# Refining a minibinder against a Maribacter LytR/AlgR response regulator

The target was a LytR/AlgR family response regulator transcription factor from Maribacter.

Target sequence: MKIDLVIVDDSTLWLSIAEKLAKAHPQVESVATFTDAMDAWIYLQVNSANVLMTDIEMPWMNGLSFLSMFGQKIHVISTSTKIGFKPLTAERGSIEFLSKPFSKVAFNQALEKVHKLIAHPQLT

Starting minibinder: MSRREAAEIILKAMKKNGFSSDEREVFRKKLYALAKNTNTSEKEFKRQLFPIAVEIYDLLESR

The two are predicted to dock like this:
């Protein structure tokens, strides 16, 4: 099963970079990008996607609250310039954390980790 | 997607998560009032929509 990825970041520069890297990744089937968290959330209510990559440091909104709006239906990669957010995002179900700025290697490793979870779902 | 459609998607998500019609009606009033406000830009509409969605999910987690 391939990755259907949604990327959220209020920086159009970072979105363009992340979109380009994601589209080049062999396990990524589709990419949708959003500068607004509510646009992304609304998209996810009516479209099938299995991975969300979201900035948690968006102005005007609490990114940790945003993570709470997804339950366990989607695999989440959190991004931030502040490593101190890593444990907080993990508490809210984020399975991977990418420090900004991220390298191509780090980006690809995050997607590969998530792809392994999609390909080999854990039994509970 | 129209503002009305965005409001309806949120209400549908509430129903999917087990909110009663009475509970949803409280939020329907808020969401439709926001959607009908022509004095707000699309950016401001979404900024005001976010805390309503957070409130809904906070209620869900308190159960």
């Amino acid at each position: 099963m391939k990755i259907d990825l949604v990327i959220v970041d209020d920086s159009t520069l970072w979105l363009s970079i992340a979109e380009k890297l994601a589209k080049a990744h062999p396990q990524v089937e589709s990419v949708a990008t959003f500068t607004d968290a509510m646009d992304a959330w609304i998209y996810l209510q009516v479209n099938s996607a299995n991975v969300l990559m979201t900035d948690i440091e968006m102005p005007w909104m609490n990114g940790l609250s945003f993570l709470s709006m997804f339950g366990q239906k989607i695999h989440v990669i959190s991004t931030s310039t502040k490593i101190g957010f890593k444990p907080l995002t993990a508490e809210r179900g984020s399975i991977e954390f990418l420090s900004k700025p991220f390298s191509k290697v780090a980006f690809n490793q995050a997607l590969e980790k998530v792809h392994k979870l999609i390909a080999h779902p854990q039994l509970t | 997607m129209s503002r009305r459609e965005a409001a309806e998607i949120i209400l549908k998500a509430m129903k999917k998560n087990g909110f009663s019609s009475d509970e949803r009606e409280v939020f329907r009033k808020k969401l439709y009032a926001l959607a009908k406000n022509t004095n707000t830009s699309e950016k401001e509409f979404k900024r005001q929509l976010f805390p309503i969605a957070v409130e809904i999910y906070d209620l869900l987690e308190s159960r």

All structures and outcomes here were computed rather than measured, so they are plausible predictions that remain untested.

## Binder position 50 and the target's methionines

The first design made the replacement F50W in the binder's helix 3, where the phenylalanine lay among the target's M38, M61, F66 and M69. It was predicted to bind worse than the starting sequence, which remained the baseline. Tryptophan kept those partners and added the target's A37, while the binder's K16 lost its close approach to the target's like-charged K73. Neither change explained the decline, though the larger, more polar indole may have suited this hydrophobic pocket less well.

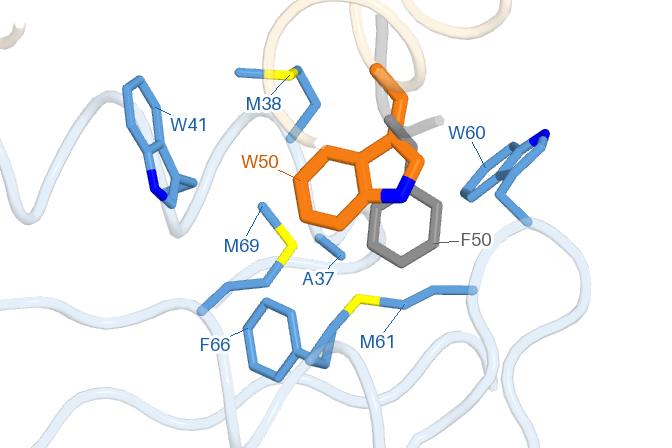
F50W amid the target's M38, M61, F66 and M69, with the old side chain gray, the new one orange and target residues blue. Dashes in these pictures mark polar contacts in a single prediction; the discussion ignores those that don't recur across predictions.

F50M put a flexible chain in place of the same ring, between the target's methionines and F66. Predicted binding was worse, and the replacement was dropped. The binder could not be placed reliably, leaving no new contacts to inspect. Taken with the tryptophan result, this suggested that the pocket favored the size and shape of a phenyl ring over hydrophobicity alone.

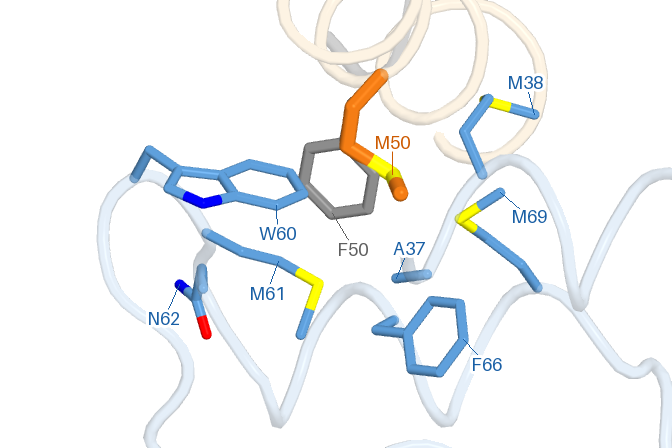
F50M with the target's M38, M61, F66 and M69.

## The binding faces of helices 1 and 3

In the binder's helix 1, A6M lengthened an alanine that only grazed the target's I42. This design was predicted to bind better and became the baseline. The methionine made just glancing contact with the target's D39 and I42, and the binder's K16 no longer sat close to the target's K73. Extra cover for that isoleucine or reduced charge repulsion might have helped, but the contacts offered little firm explanation.

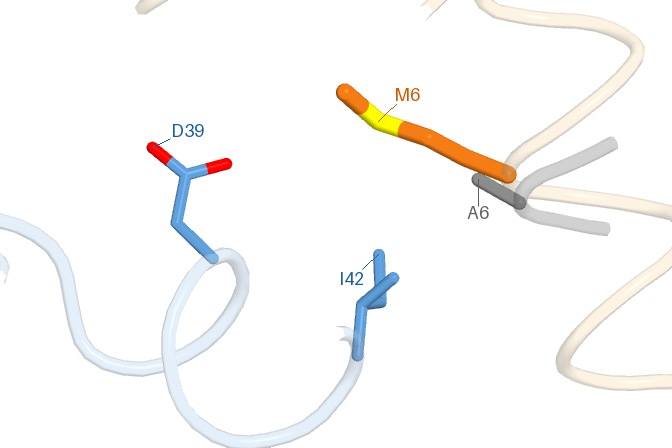
A6M beside the target's D39 and I42.

The next design combined K46R, F50K and E61D in helix 3. The lysine had rested against the target's D36 and formed a salt bridge with its D39. The phenylalanine had filled the methionine pocket, now also touching the target's S65, and the glutamate had brushed the target's S68. The combination was predicted to bind far worse and was discarded. No dependable bound arrangement emerged. Putting a charged lysine into a hydrophobic pocket was the likeliest cause, although the three effects could not be separated.

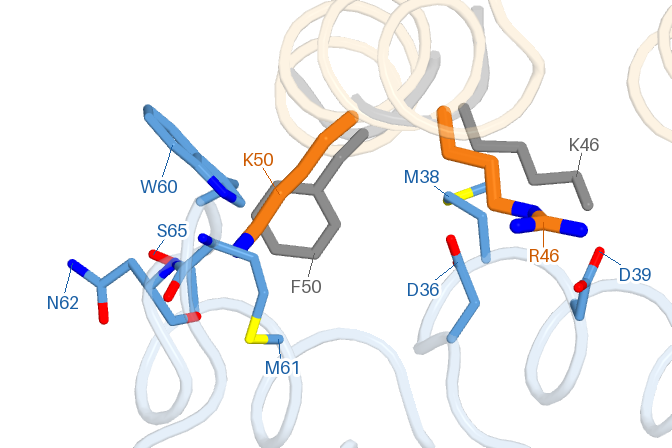
F50K and K46R laid onto the earlier design's pose, near the target's D36, M38, D39 and M61.

A53V enlarged a helix 3 alanine that sat against the target's M38 and M69, about a turn from the binder's F50. The prediction was for far better binding, so V53 joined M6 in the baseline. Valine retained both methionines and also reached the target's W41, while the binder's K46 lost its contact with the target's D36. The two added methyl groups probably filled spare room in the hydrophobic center of the interface.

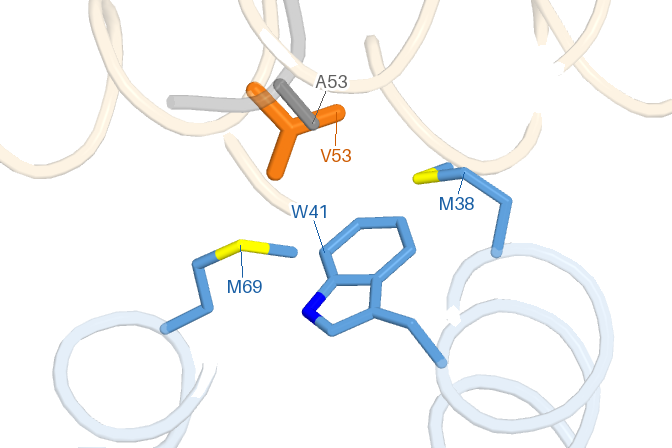
A53V among the target's M38, W41 and M69.

## The rim around target Q45, W60 and M69

I9T, K36N and Y57H changed one residue in each binder helix. The isoleucine had lain across the target's I42, Q45 and V46, the lysine had no lasting target partner, and the tyrosine had leaned on the target's W41 and M69. Predicted binding was about the same, and the baseline stood. Threonine gave up the target's V46, histidine gave up its W41, and asparagine stayed out of contact. Elsewhere, the binder's M6 and K46 settled against the target's I42 and D36 respectively, and the binder's F50 lost the target's S65. Either these edge positions tolerated smaller, more polar residues, or gains and losses canceled.

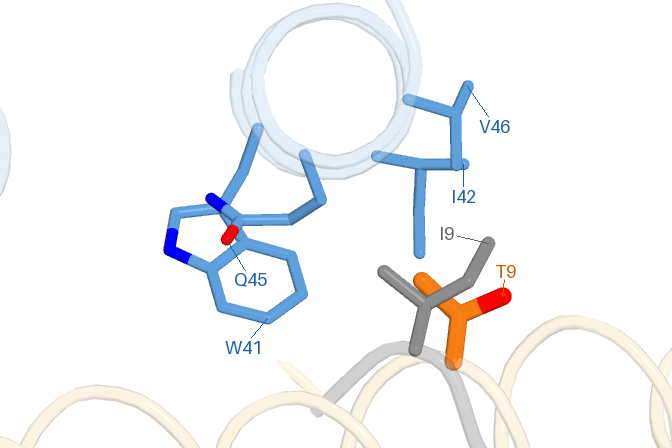
I9T next to the target's I42, Q45 and V46.

Another design brought together K12A and K16R in helix 1 with R47V in helix 3. The binder's K12 had made no sustained contact, its K16 had skimmed the target's Q45, and its R47 had lain against the target's W60. It was predicted to bind better, and all three replacements were carried forward. The new arginine formed a hydrogen bond to the target's Q45, valine kept the tryptophan contact, and alanine remained off the interface. The binder's F50 also gained the target's N62. Arginine's longer reach and a compact nonpolar neighbor for the indole were both plausible benefits, but neither was tested alone.

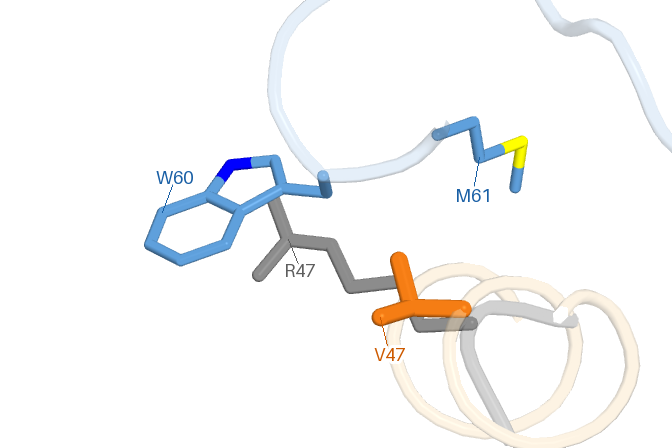
R47V beside the target's W60 and M61.

E61D shortened a glutamate near the binder's C terminus that, in this baseline, had no regular contact with the target. The prediction was essentially unchanged, and the replacement was not kept. Aspartate found no partner either, as might be expected for a conservative change outside the interface.

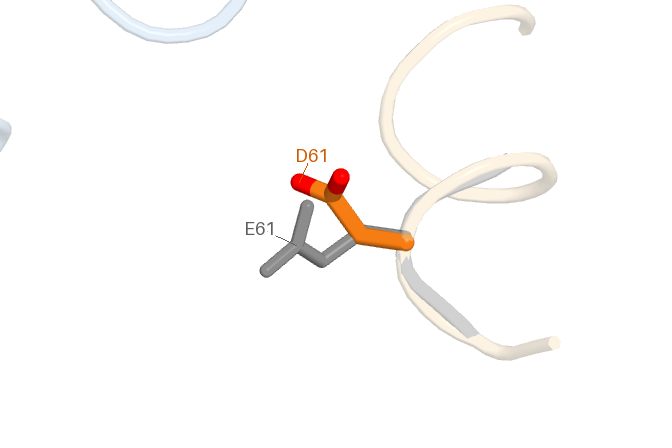
E61D, with no target residue near enough to be drawn.

## Helix 3 over target M38 and S65, and the adjoining helices

K43R, V54T and Y57H were tried together along helix 3. The lysine had lacked a steady partner, the valine had rested on the target's S65, and the tyrosine had spanned the target's W41 and M69. This design was predicted to bind far worse and was set aside. Arginine reached the target's W60, threonine left its S65 and merely brushed its M69, and histidine kept that methionine while hydrogen bonding to the backbone of the target's S68.

Helix 1 contacts changed too: the binder's A13 lost the target's W41, and the hydrogen bond from the binder's R16 moved to the backbone of the target's Q45. The new contacts apparently failed to make up for disturbed nonpolar packing, though no single replacement could be blamed.

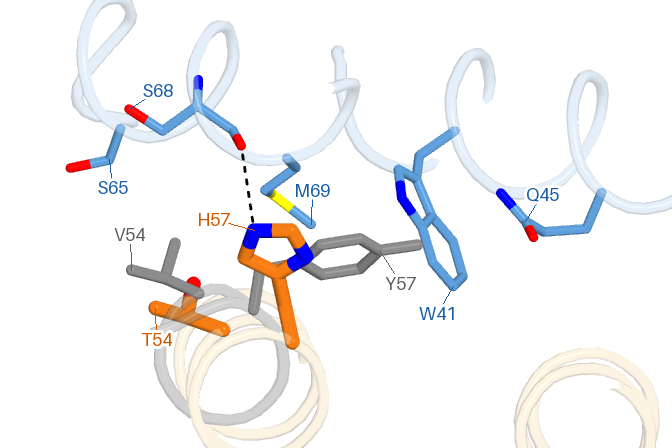
Y57H and V54T with the target's W41, S65, S68 and M69.

L49F introduced an aromatic ring where a helix 3 leucine had touched the target's M38. Binding was predicted to be far worse, so leucine stayed. There was no trustworthy placement of the complex to examine, but a broad, rigid ring may not have fitted where leucine lay against the methionine.

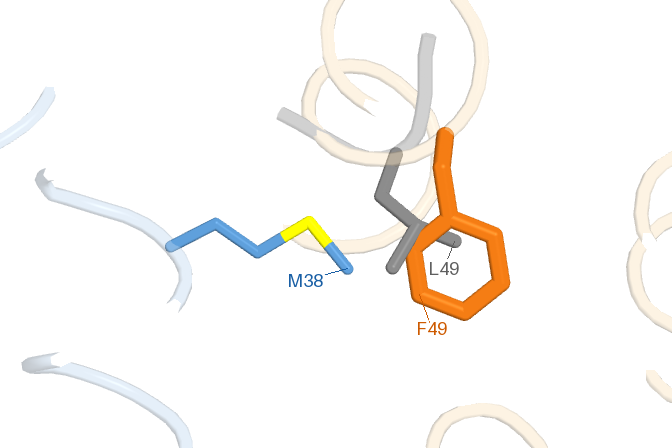
L49F next to the target's M38.

N17H in helix 1 came with V47S and V54A in helix 3. The asparagine had only just reached the target's K73, while the valines had covered its W60 and S65 respectively. The result was far worse predicted binding, and none was retained. Neither histidine nor serine held a target contact, alanine only grazed the target's M69, and the binder's F50 lost the target's N62. Trimming both valines probably removed support on either side of that phenylalanine, though their separate costs were unknown.

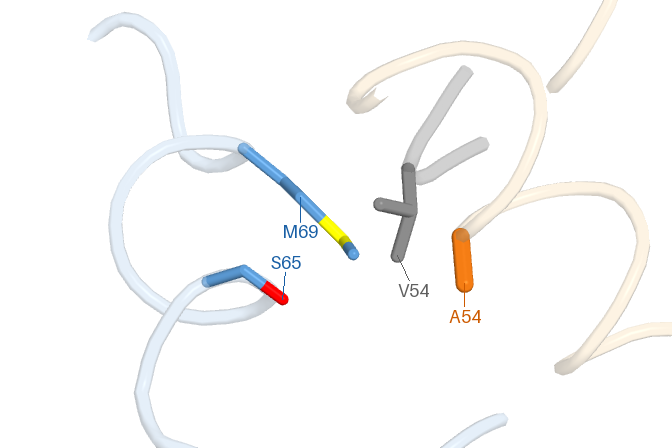
V54A near the target's S65 and M69.

In helix 2, L34H replaced a leucine that made no persistent contact with the target. It was predicted to bind about as well as the baseline, which was kept. Histidine also stayed clear of the target, consistent with this position lying away from the binding face.

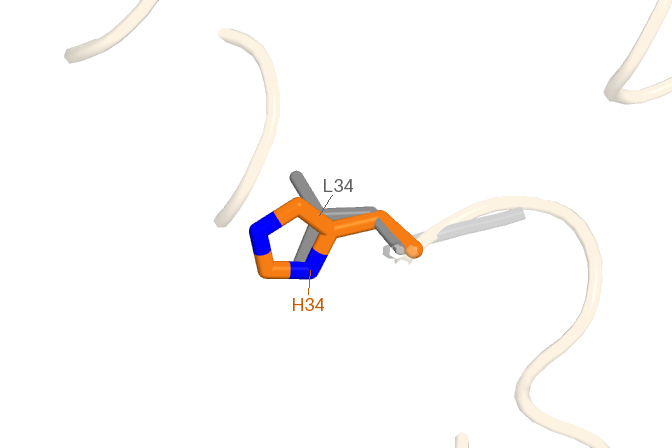
L34H, with no target residue close enough to show.

V54W placed a large indole where the binder's valine had met the target's S65. This design was predicted to bind far worse, and valine remained. Tryptophan touched the target's S65 and M69, and the binder's Y57 gained a hydrogen bond to that methionine's backbone. However, the binder's A13, K46 and F50 lost the target's W41, M38 and N62 respectively. Such scattered losses suggested that the added bulk changed how the whole binder sat.

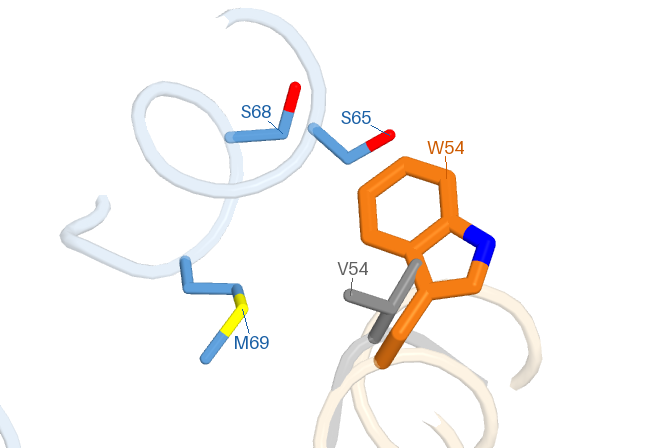
V54W with the target's S65, S68 and M69.

V53F further enlarged the binder residue nestled among the target's M38, W41 and M69. Predicted binding became far worse, and the replacement was rejected. Phenylalanine kept all three partners, but the binder's I10 came off the target's W41, and its K46 no longer packed against the target's M38 and D39. Meanwhile, the binder's F50 picked up the target's W60, and its Y57 picked up the target's S65. The space that alanine underfilled and valine suited was probably too small for a ring without shifting the helices.

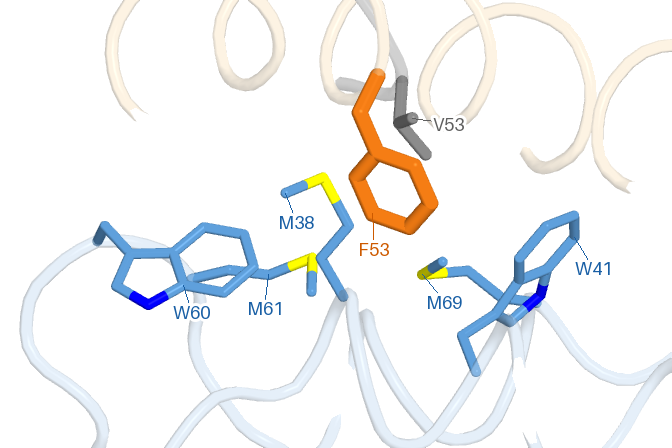
V53F, with the old binder laid onto the new pose, among the target's M38, W41 and M69.

A further helix 3 design combined V54T, Y57H and E61D. The valine had contacted the target's S65 and the tyrosine its W41 and M69, while the glutamate had no stable partner. It was predicted to bind worse and was not adopted. Threonine made only light contact with the target's S65 and M69, as aspartate did with its S68. Histidine kept the target's M69 and hydrogen bonded to its W41, which lost contact with the binder's A13. Since E61D had been neutral alone and Y57H had appeared in a neutral combination on an earlier baseline, suspicion fell on V54T, which traded a methyl for a hydroxyl. That replacement was never isolated, however.

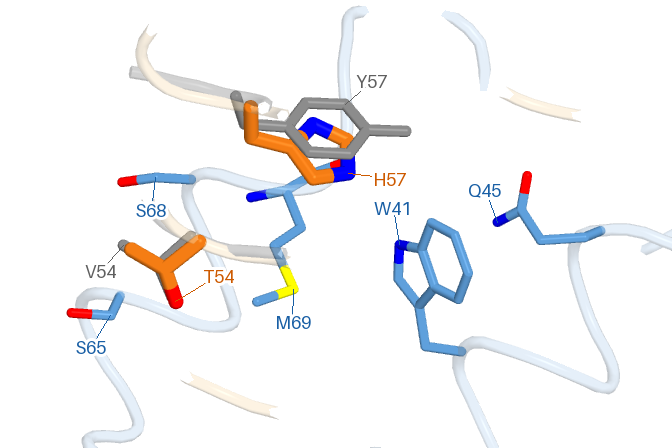
Y57H and V54T near the target's W41, S65, S68 and M69.

A13F in helix 1 was combined with L49R and V54A in helix 3, at positions that had touched the target's W41, M38 and S65 respectively. The design was predicted to bind far worse, leaving the baseline in place. Phenylalanine still met the tryptophan, and arginine kept the methionine while forming salt bridges with the target's D36 and D39. The binder's Y57 also gained hydrogen bonds. But the new alanine held no target contact, the binder's K46 lost its packing against the target's M38 and D39, and its F50 lost the target's N62. The added polar interactions seemingly could not repay the lost fit.

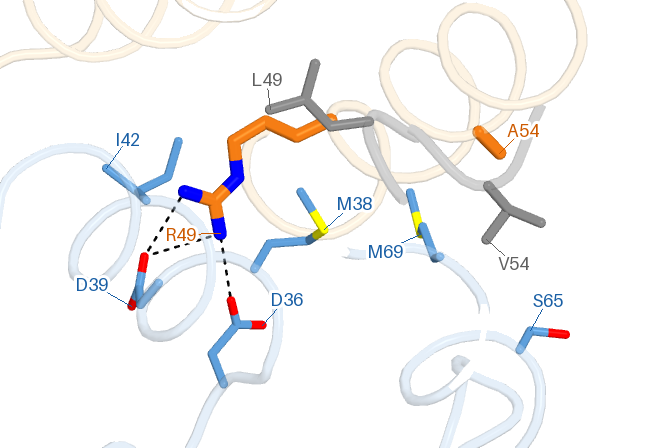
L49R and V54A with the target's D36, M38, D39 and S65.

## The interface as a whole

The best design carried A6M, K12A, K16R, R47V and A53V. It was predicted to bind far better than the starting minibinder, and its interface was modelled with confidence.

Final sequence: MSRREMAEIILAAMKRNGFSSDEREVFRKKLYALAKNTNTSEKEFKVQLFPIVVEIYDLLESR

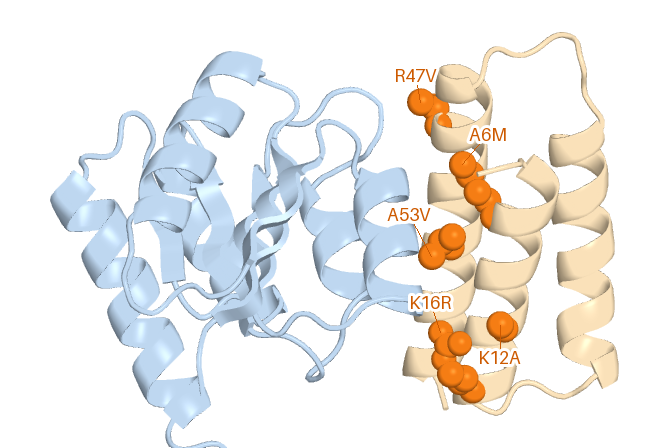
The final complex, with the target pale blue, the binder pale orange and side chains that differ from the start as orange spheres.

The predictions favored a closely sized hydrophobic face on the binder's helix 3. That meant phenylalanine at position 50 among the target's M38, M61, F66 and M69, leucine at 49 against its M38, and valine at 54 over its S65. Valine at binder position 53, reaching the target's W41 as well as its M38 and M69, gave the clearest single gain.

Around that center, the favored binder laid M1, M6 and I9 over the target's I42, and I10, A13 and Y57 against the target's W41. The binder's V47 met the target's W60, although its benefit was seen only alongside K12A and K16R. Polar contacts sat at the rim, from the binder's K46 to the target's D39 and from the binder's R16 to the target's Q45. Binder positions 34 and 61 were indifferent to the replacements tried singly there.

The predictions disfavored every replacement tried for the binder's F50, as well as aromatic rings at its positions 49, 53 and 54. Combinations that put charge at 49 or 50, or made 54 smaller or more polar, also fared poorly. Overall, they favored filling the nonpolar surface without crowding it, and extra hydrogen bonds or salt bridges did not rescue designs that disturbed that fit.